Redesigning a nanobody against an SRPBCC family protein

The target was an SRPBCC family protein: MRTIPYLKNTVILQYIINTPFKVDKVFDFFIDDNFSKYYSKIAKGHDYFFLRAGKRIEVGSIIDCEESAGNQSIRHEYHVSDIIRNERIAYFSKPSYMKIKLPWKVIDTISNTYVYYDFESIHSESSNIRLTIGIQFSSKYEKIFSVFFGGMIPWKNHCKEEMEGLKRVLVDTL

The starting nanobody binder, numbered sequentially, was: DVQLVESGGGLVQPGGSLRLSCAASESLSSIDQMAWYRQGPGEQRELVAVISSKGKGFYADSVKGRFTISRDNAKNMVYLLMSNLRPEDTAVYYCNRAQRDPWGQGTQVTVSS

Predicted complex (target, then binder):
Amino acid sequence: MRTIPYLKNTVILQYIINTPFKVDKVFDFFIDDNFSKYYSKIAKGHDYFFLRAGKRIEVGSIIDCEESAGNQSIRHEYHVSDIIRNERIAYFSKPSYMKIKLPWKVIDTISNTYVYYDFESIHSESSNIRLTIGIQFSSKYEKIFSVFFGGMIPWKNHCKEEMEGLKRVLVDTL
Amino acid sequence: DVQLVESGGGLVQPGGSLRLSCAASESLSSIDQMAWYRQGPGEQRELVAVISSKGKGFYADSVKGRFTISRDNAKNMVYLLMSNLRPEDTAVYYCNRAQRDPWGQGTQVTVSS
Repeated sequence: MRTIPYLKNTVILQYIINTPFKVDKVFDFFIDDNFSKYYSKIAKGHDYFFLRAGKRIEVGSIIDCEESAGNQSIRHEYHVSDIIRNERIAYFSKPSYMKIKLPWKVIDTISNTYVYYDFESIHSESSNIRLTIGIQFSSKYEKIFSVFFGGMIPWKNHCKEEMEGLKRVLVDTL
Repeated sequence: DVQLVESGGGLVQPGGSLRLSCAASESLSSIDQMAWYRQGPGEQRELVAVISSKGKGFYADSVKGRFTISRDNAKNMVYLLMSNLRPEDTAVYYCNRAQRDPWGQGTQVTVSS
């Protein structure tokens, strides 16, 4: 699988699944925008994931997304930055407000989110998919605060849930 | 395939309101997200609004604050309430599930004095 670029002030979350499908079938599931169709079935915190234009994901595609994990929610405007056939789909968000619900108030933090789906053929009939989520903070202080107060635990669990849910959807649809 | 039938379009003066309806042939409770699109003369079909099965909405910048998308899963209906209509809102309006074929015939909205 391809390496993830270094990202300053970023928390990295990763999860890998194995699928009983050829890499090209799994890759085309994403490119044909099937992820949008099943988004809320993949994980509890998924509200929408919507391609603004066209029927296929391309470099420069814009995707609107809203999701939550634990006491946190975020709206993303994702821009598809890289597509490498059967190897990588990558997108990044514009700066977004992460809303954090506390018992006495709601606070906001600003972050960028980087998403990498990396694919590899394991045998002629199976493949691995790795999700990498990079949550980039505007400062080192905000990153440390988020980690120290356990703010990343819900997103780590969400990453796992998302990938396990994706595997179920692939088995049900392919 | 889900069959979708749009209705409620018409001629309206600027500043007026319309409510569009979308009837689905299957239970909407099995459908994650629904959207309204529009296509003006000589233009590509563009996204107007999305509603998730959880009731969360997304709106194009051009319609924020003026349009409201809603769904009634019990009646298998999706709605678009359009307020403060402008001439540039003139288009054929379609509902769809994430840009999937087949599309319905749509419903014409014309905003003209």

All structures and changes in binding were computed predictions, not laboratory measurements.

The first candidate introduced D32N into the binder, and predicted binding declined. In CDR1, D32 had rested against target S40 and formed hydrogen bonds with it, including to its backbone. Asparagine keeps the shape without the charge, but the candidate could not be placed reliably on the target, leaving the cause unclear.

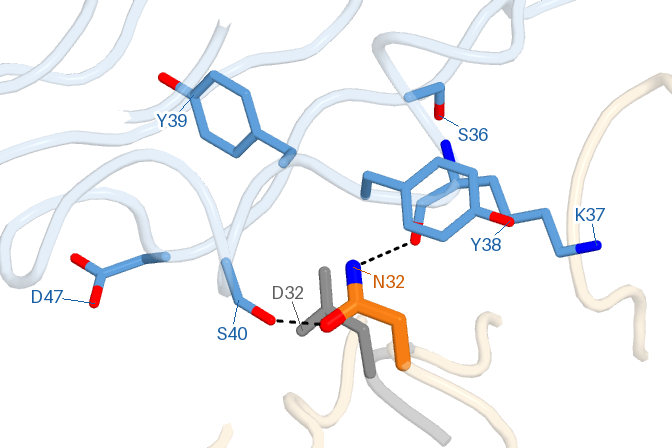
D32N near target S36, S40 and D47, with the old side chain gray, the new one orange and target residues blue. Only one of the repeated predictions is pictured each time, with dashes for its possible hydrogen bonds; the text goes by what most predictions agree on, which may be fewer bonds.

For the candidate with S52K and G57L, the modelled interface bound worse. In CDR2, S52 had touched target D47, while the backbone of G57 hydrogen-bonded to target R75. No dependable structure emerged. The added bulk may have crowded the loop, though neither change was tested alone.

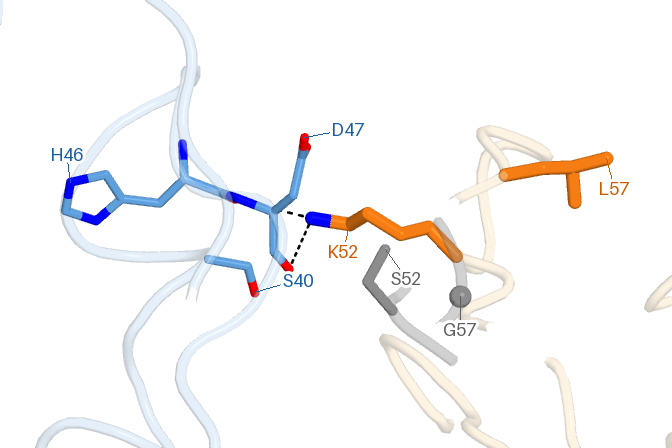
S52K and G57L with target S40, H46 and D47.

The predicted outcome of V50N with D101N was a loss of affinity. Binder V50 had packed against target F50, and D101 in CDR3 had formed a salt bridge with target K55. The new arrangement was uncertain, but making a hydrophobic contact polar and neutralizing a paired charge could each have been costly.

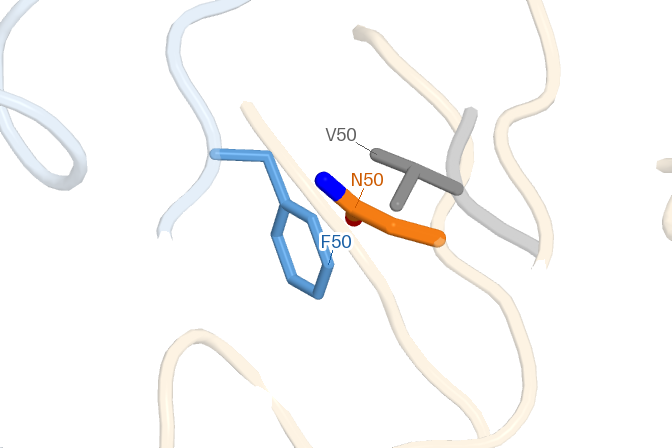
V50N beside target F50.

Under G57D, computed affinity moved downward. An acid near target R75 might seem attractive, but the existing hydrogen bond used the binder's backbone and needed no charged side chain. With no trustworthy placement, the contacts did not explain the decline.

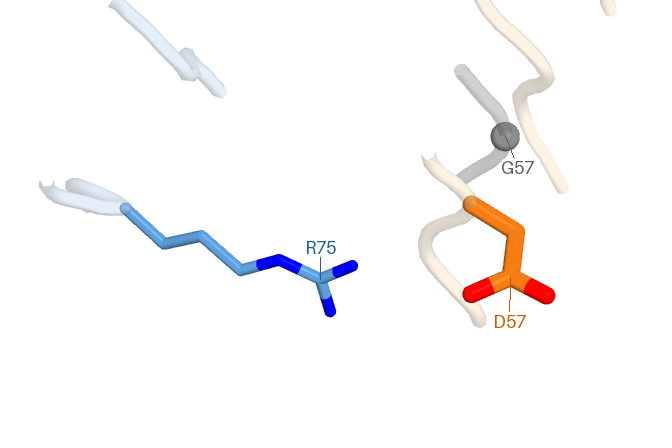
G57D beside target R75.

Introducing Q33F and Q99D weakened predicted binding. Binder Q33 had lain against target Y48 and hydrogen-bonded to the backbone of F49, while binder Q99 had bonded to the target backbone at L51 and G54. The new contacts were unresolved, but neither replacement side chain can donate a hydrogen bond, which may have mattered.

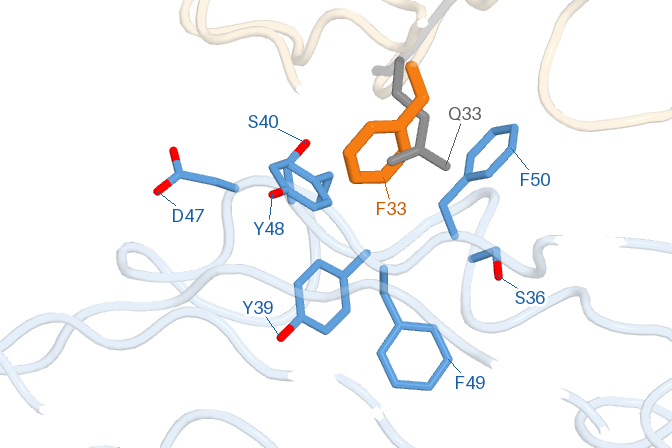
Q33F, laid onto the earlier design's pose, near target Y48, F49 and F50.

With D101S, the interface was expected to bind worse. Serine cannot keep the salt bridge to target K55. Although the candidate's position was uncertain, this single change suggested that the charge pair was useful.

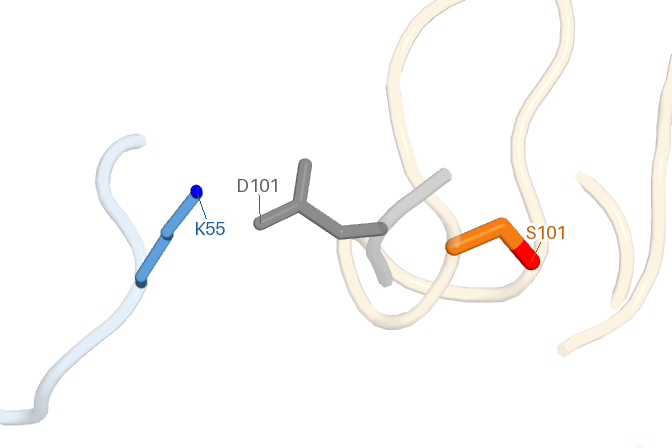
D101S beside target K55.

For Q33H with K56H, the prediction was reduced affinity. Binder K56 had stretched across target D47, Y48 and E66, forming a salt bridge with the last. Histidine is shorter and mostly neutral, so it may have lost that pairing, or at binder position 33 missed the backbone of target F49. No reliable structure distinguished these possibilities.

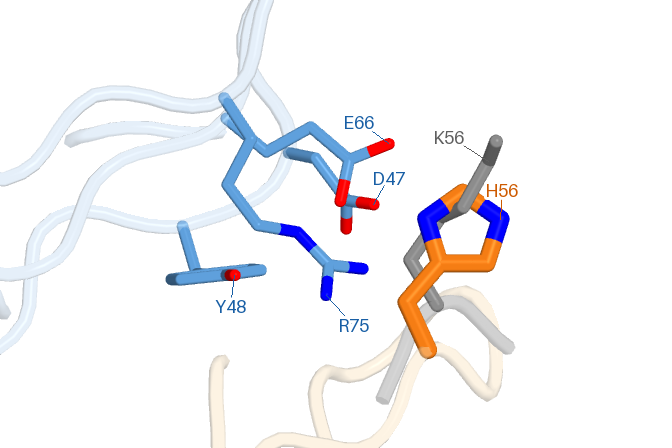
K56H among target D47, Y48, E66 and R75.

Under G57T and F58W, predicted affinity rose sharply, and this candidate replaced the starting design as the incumbent. Binder T57 kept the backbone hydrogen bond to target R75. Where F58 had packed against target Y48 and D64, W58 also reached F50 and R52 and hydrogen-bonded to D64. Binder S52 gained contact with target Y48, while binder A35 and Y37 left target F50. Tryptophan's broad ring and NH donor plausibly suited this aromatic patch with its acidic neighbor, although its contribution was not separated from threonine's.

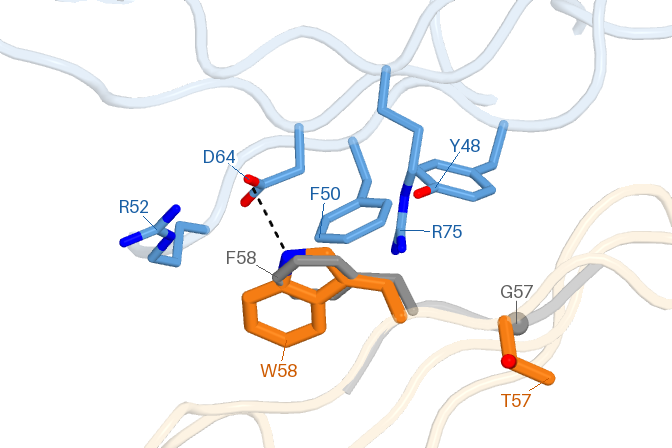
F58W and G57T with target Y48, F50, R52, D64 and R75.

Adding D32N and Q99N improved predicted binding, and both changes were carried forward. Binder N32 kept a hydrogen bond to target S40 and added bonds to the backbone of S36 and S40. Binder N99 still bonded to the backbone of target G54 and now touched K55. Meanwhile, binder Q33 reached target F50, and binder R100 exchanged an unfavorable approach to target K37 for hydrogen bonds to target S36 and the backbone of target D33. D32N alone had hurt the starting design, so either its partner or the altered background probably made the difference.

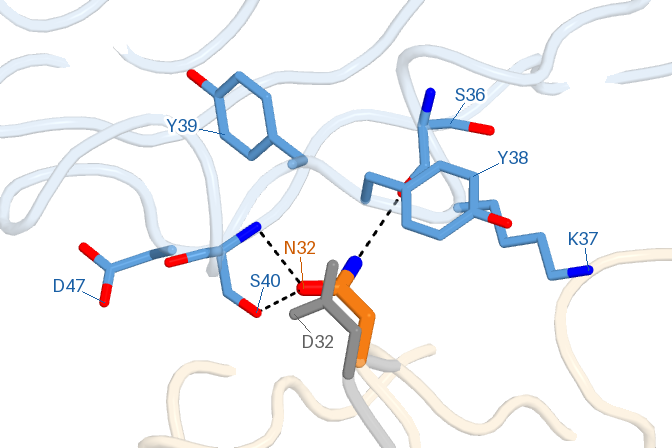
D32N with target S36, K37 and S40.

For the candidate carrying S52Y and D101G, the modelled interface bound far worse. The small binder S52 had fitted against target D47 and Y48, and D101 had paired with target K55. No convincing complex emerged, perhaps because crowding compounded the loss of the salt bridge.

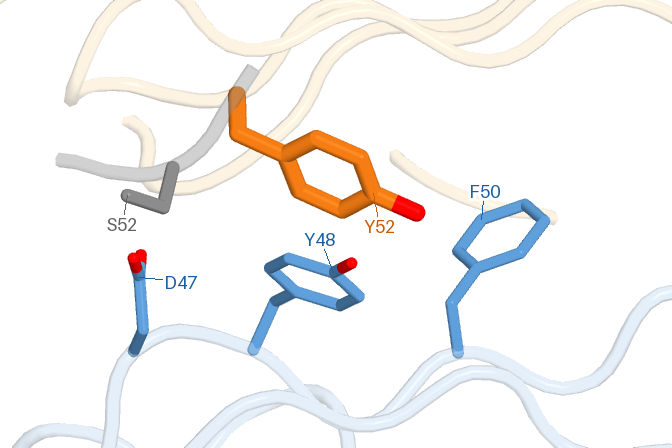
S52Y near target D47, Y48 and F50.

S52W alone gave a large predicted loss of affinity. The binder again lacked a reliable placement, but this isolated change suggested that the space beside target D47 and Y48 was too tight for a large ring.

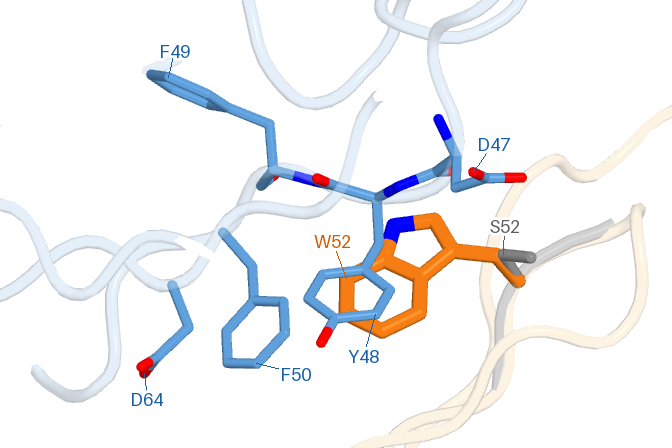
S52W, laid onto the earlier design's pose, near target D47, Y48, F50 and D64.

Under N99L, computed affinity fell steeply. Leucine touched target G54 but gave up the hydrogen bond to its backbone and the contact with K55, and binder R100 lost its bond to target S36. Since the two side chains are similar in size, this target loop appeared to need the polar amide.

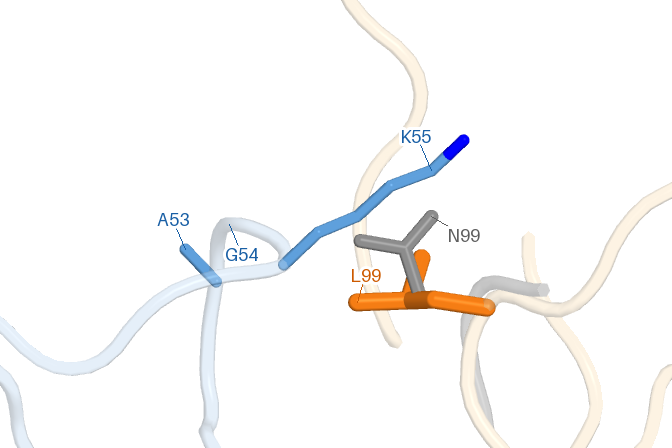
N99L beside target A53, G54 and K55.

Introducing N32Q and T57I brought a large decline in predicted binding. Binder Q32 kept the earlier hydrogen bonds and also reached target Y39, while I57 retained its backbone bond to target R75. However, binder S52 left target Y48, and binder R100 lost its bonds to target D33 and S36 and again approached the like-charged K37. These indirect losses may have outweighed the local gains.

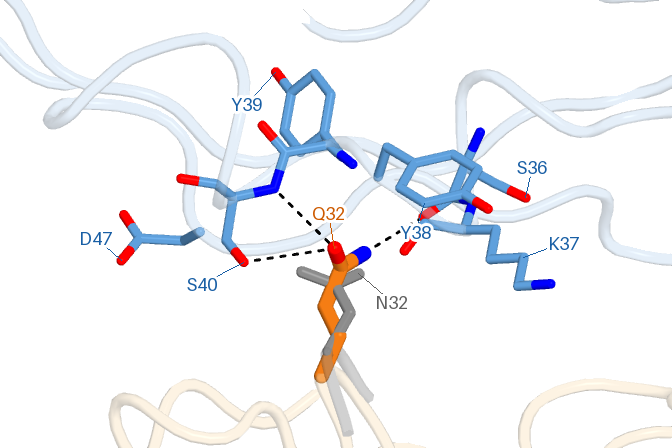
N32Q with target S36, K37, Y39 and S40.

With N32D and K54N, the interface was predicted to bind worse. Binder D32 kept a hydrogen bond to target S40 but lost those to the target backbone. Binder K54 had bonded to the backbone of target K44 and H46, whereas the shorter N54 bonded to target D47. Binder Q33 also shifted from target F50 to Y48, and binder N99 left target K55. The lost backbone bonds at either changed position could have contributed.

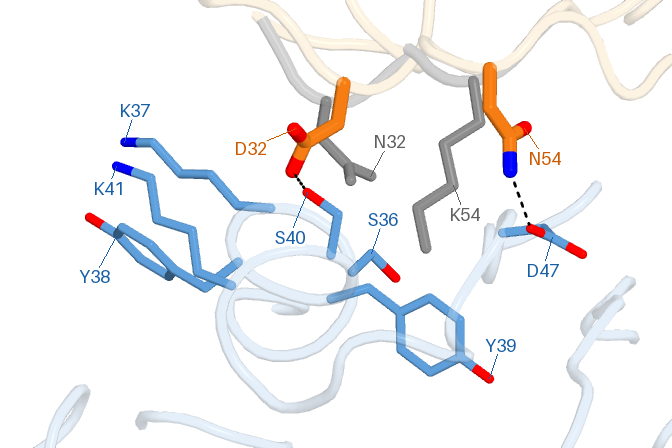
N32D and K54N with target S36, S40, K41 and D47.

For S53E, the predicted outcome was essentially unchanged affinity, so the incumbent stayed. Binder S53 had only grazed target S40. Glutamate formed a hydrogen bond there, but binder N32 lost its own bonds to that residue, apparently an even trade.

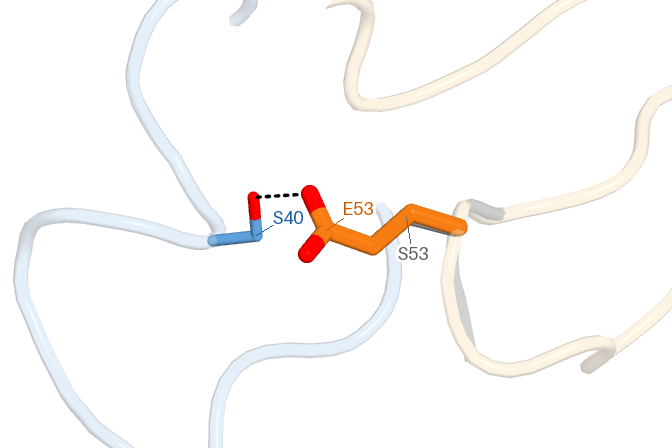
S53E beside target S40.

Under A98P, expected affinity moved upward, and the candidate became the incumbent. In CDR3, alanine had made no consistent contact, whereas proline packed against target F50. Its nonpolar ring suits an aromatic face and may also have stiffened the loop. Binder N32 traded its hydrogen bonds with target S36 and S40 for one to the backbone of D47, while binder Q33 gained a bond to the backbone of target S36 and contact with Y48.

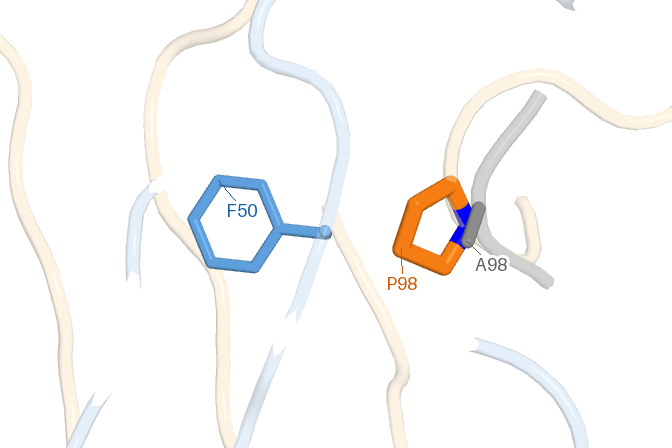
A98P beside target F50.

Introducing S52A and P98L lowered predicted binding. The new residues still touched target Y48 and F50, respectively, but binder N99 lost a hydrogen bond to the backbone of target L51 and its packing against G54. Proline may have helped position its neighbor, although the missing serine hydroxyl could also have mattered.

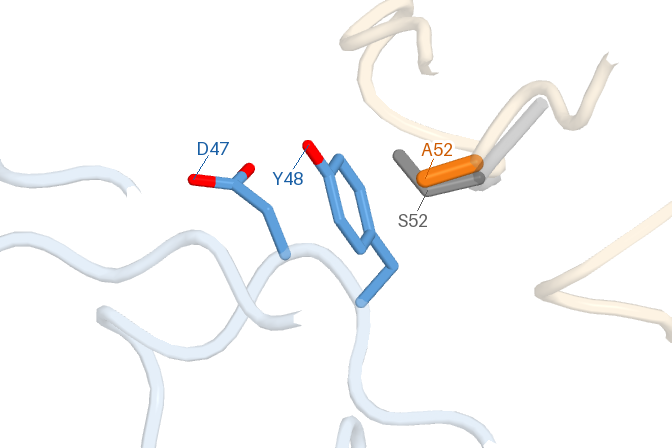
S52A beside target D47 and Y48.

For the Q33H candidate, the computed interface bound far worse. Histidine stayed against target Y48 but lost glutamine's hydrogen bonds to the backbone of S36 and F49. Binder N32 also disengaged from target S40 and D47, and binder S52 from target Y48. The rigid ring probably could not reproduce the reach and geometry of the flexible amide.

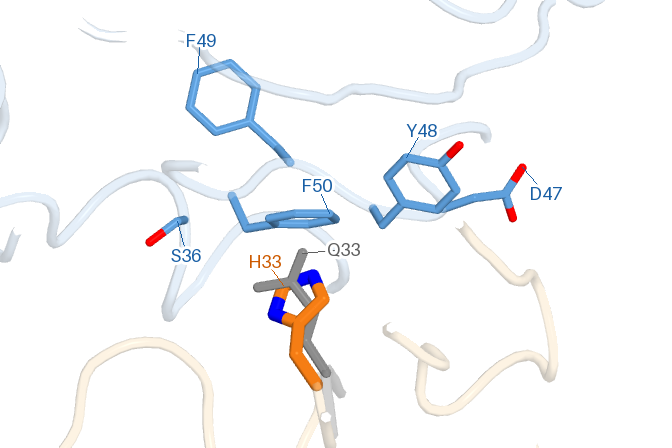
Q33H among target S36, D47, Y48, F49 and F50.

The best design combined D32N, G57T, F58W, A98P and Q99N, and was predicted to bind far better than the start, with a confidently modelled interface: DVQLVESGGGLVQPGGSLRLSCAASESLSSINQMAWYRQGPGEQRELVAVISSKGKTWYADSVKGRFTISRDNAKNMVYLLMSNLRPEDTAVYYCNRPNRDPWGQGTQVTVSS

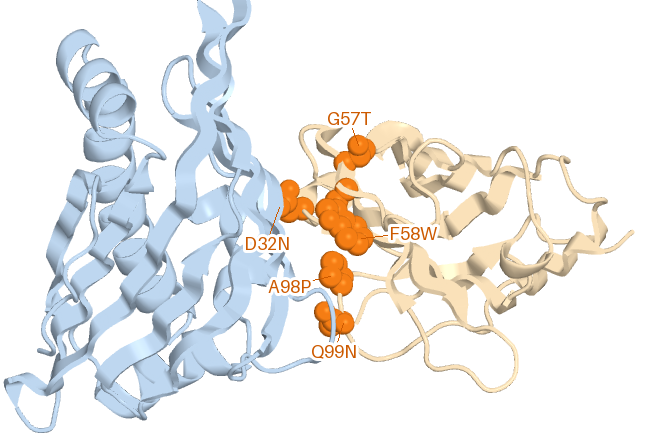
The final complex, with the target pale blue, the binder pale orange and side chains that differ from the start as orange spheres.

Overall, the predictions favored a binder that covered target Y48 and F50 and surrounded them with polar contacts. On the binder, W58, introduced alongside T57, supplied a broad aromatic surface, L47, V50 and P98 supplied nonpolar packing, and S52 stayed small. The amides N32, Q33 and N99, together with K54, hydrogen-bonded to the target backbone, while binder K56 and D101 paired with target E66 and K55. The predictions argued against bulk at binder position 52, aspartate at 57, histidine at 33, leucine at 99 and removal of the negative charge at 101.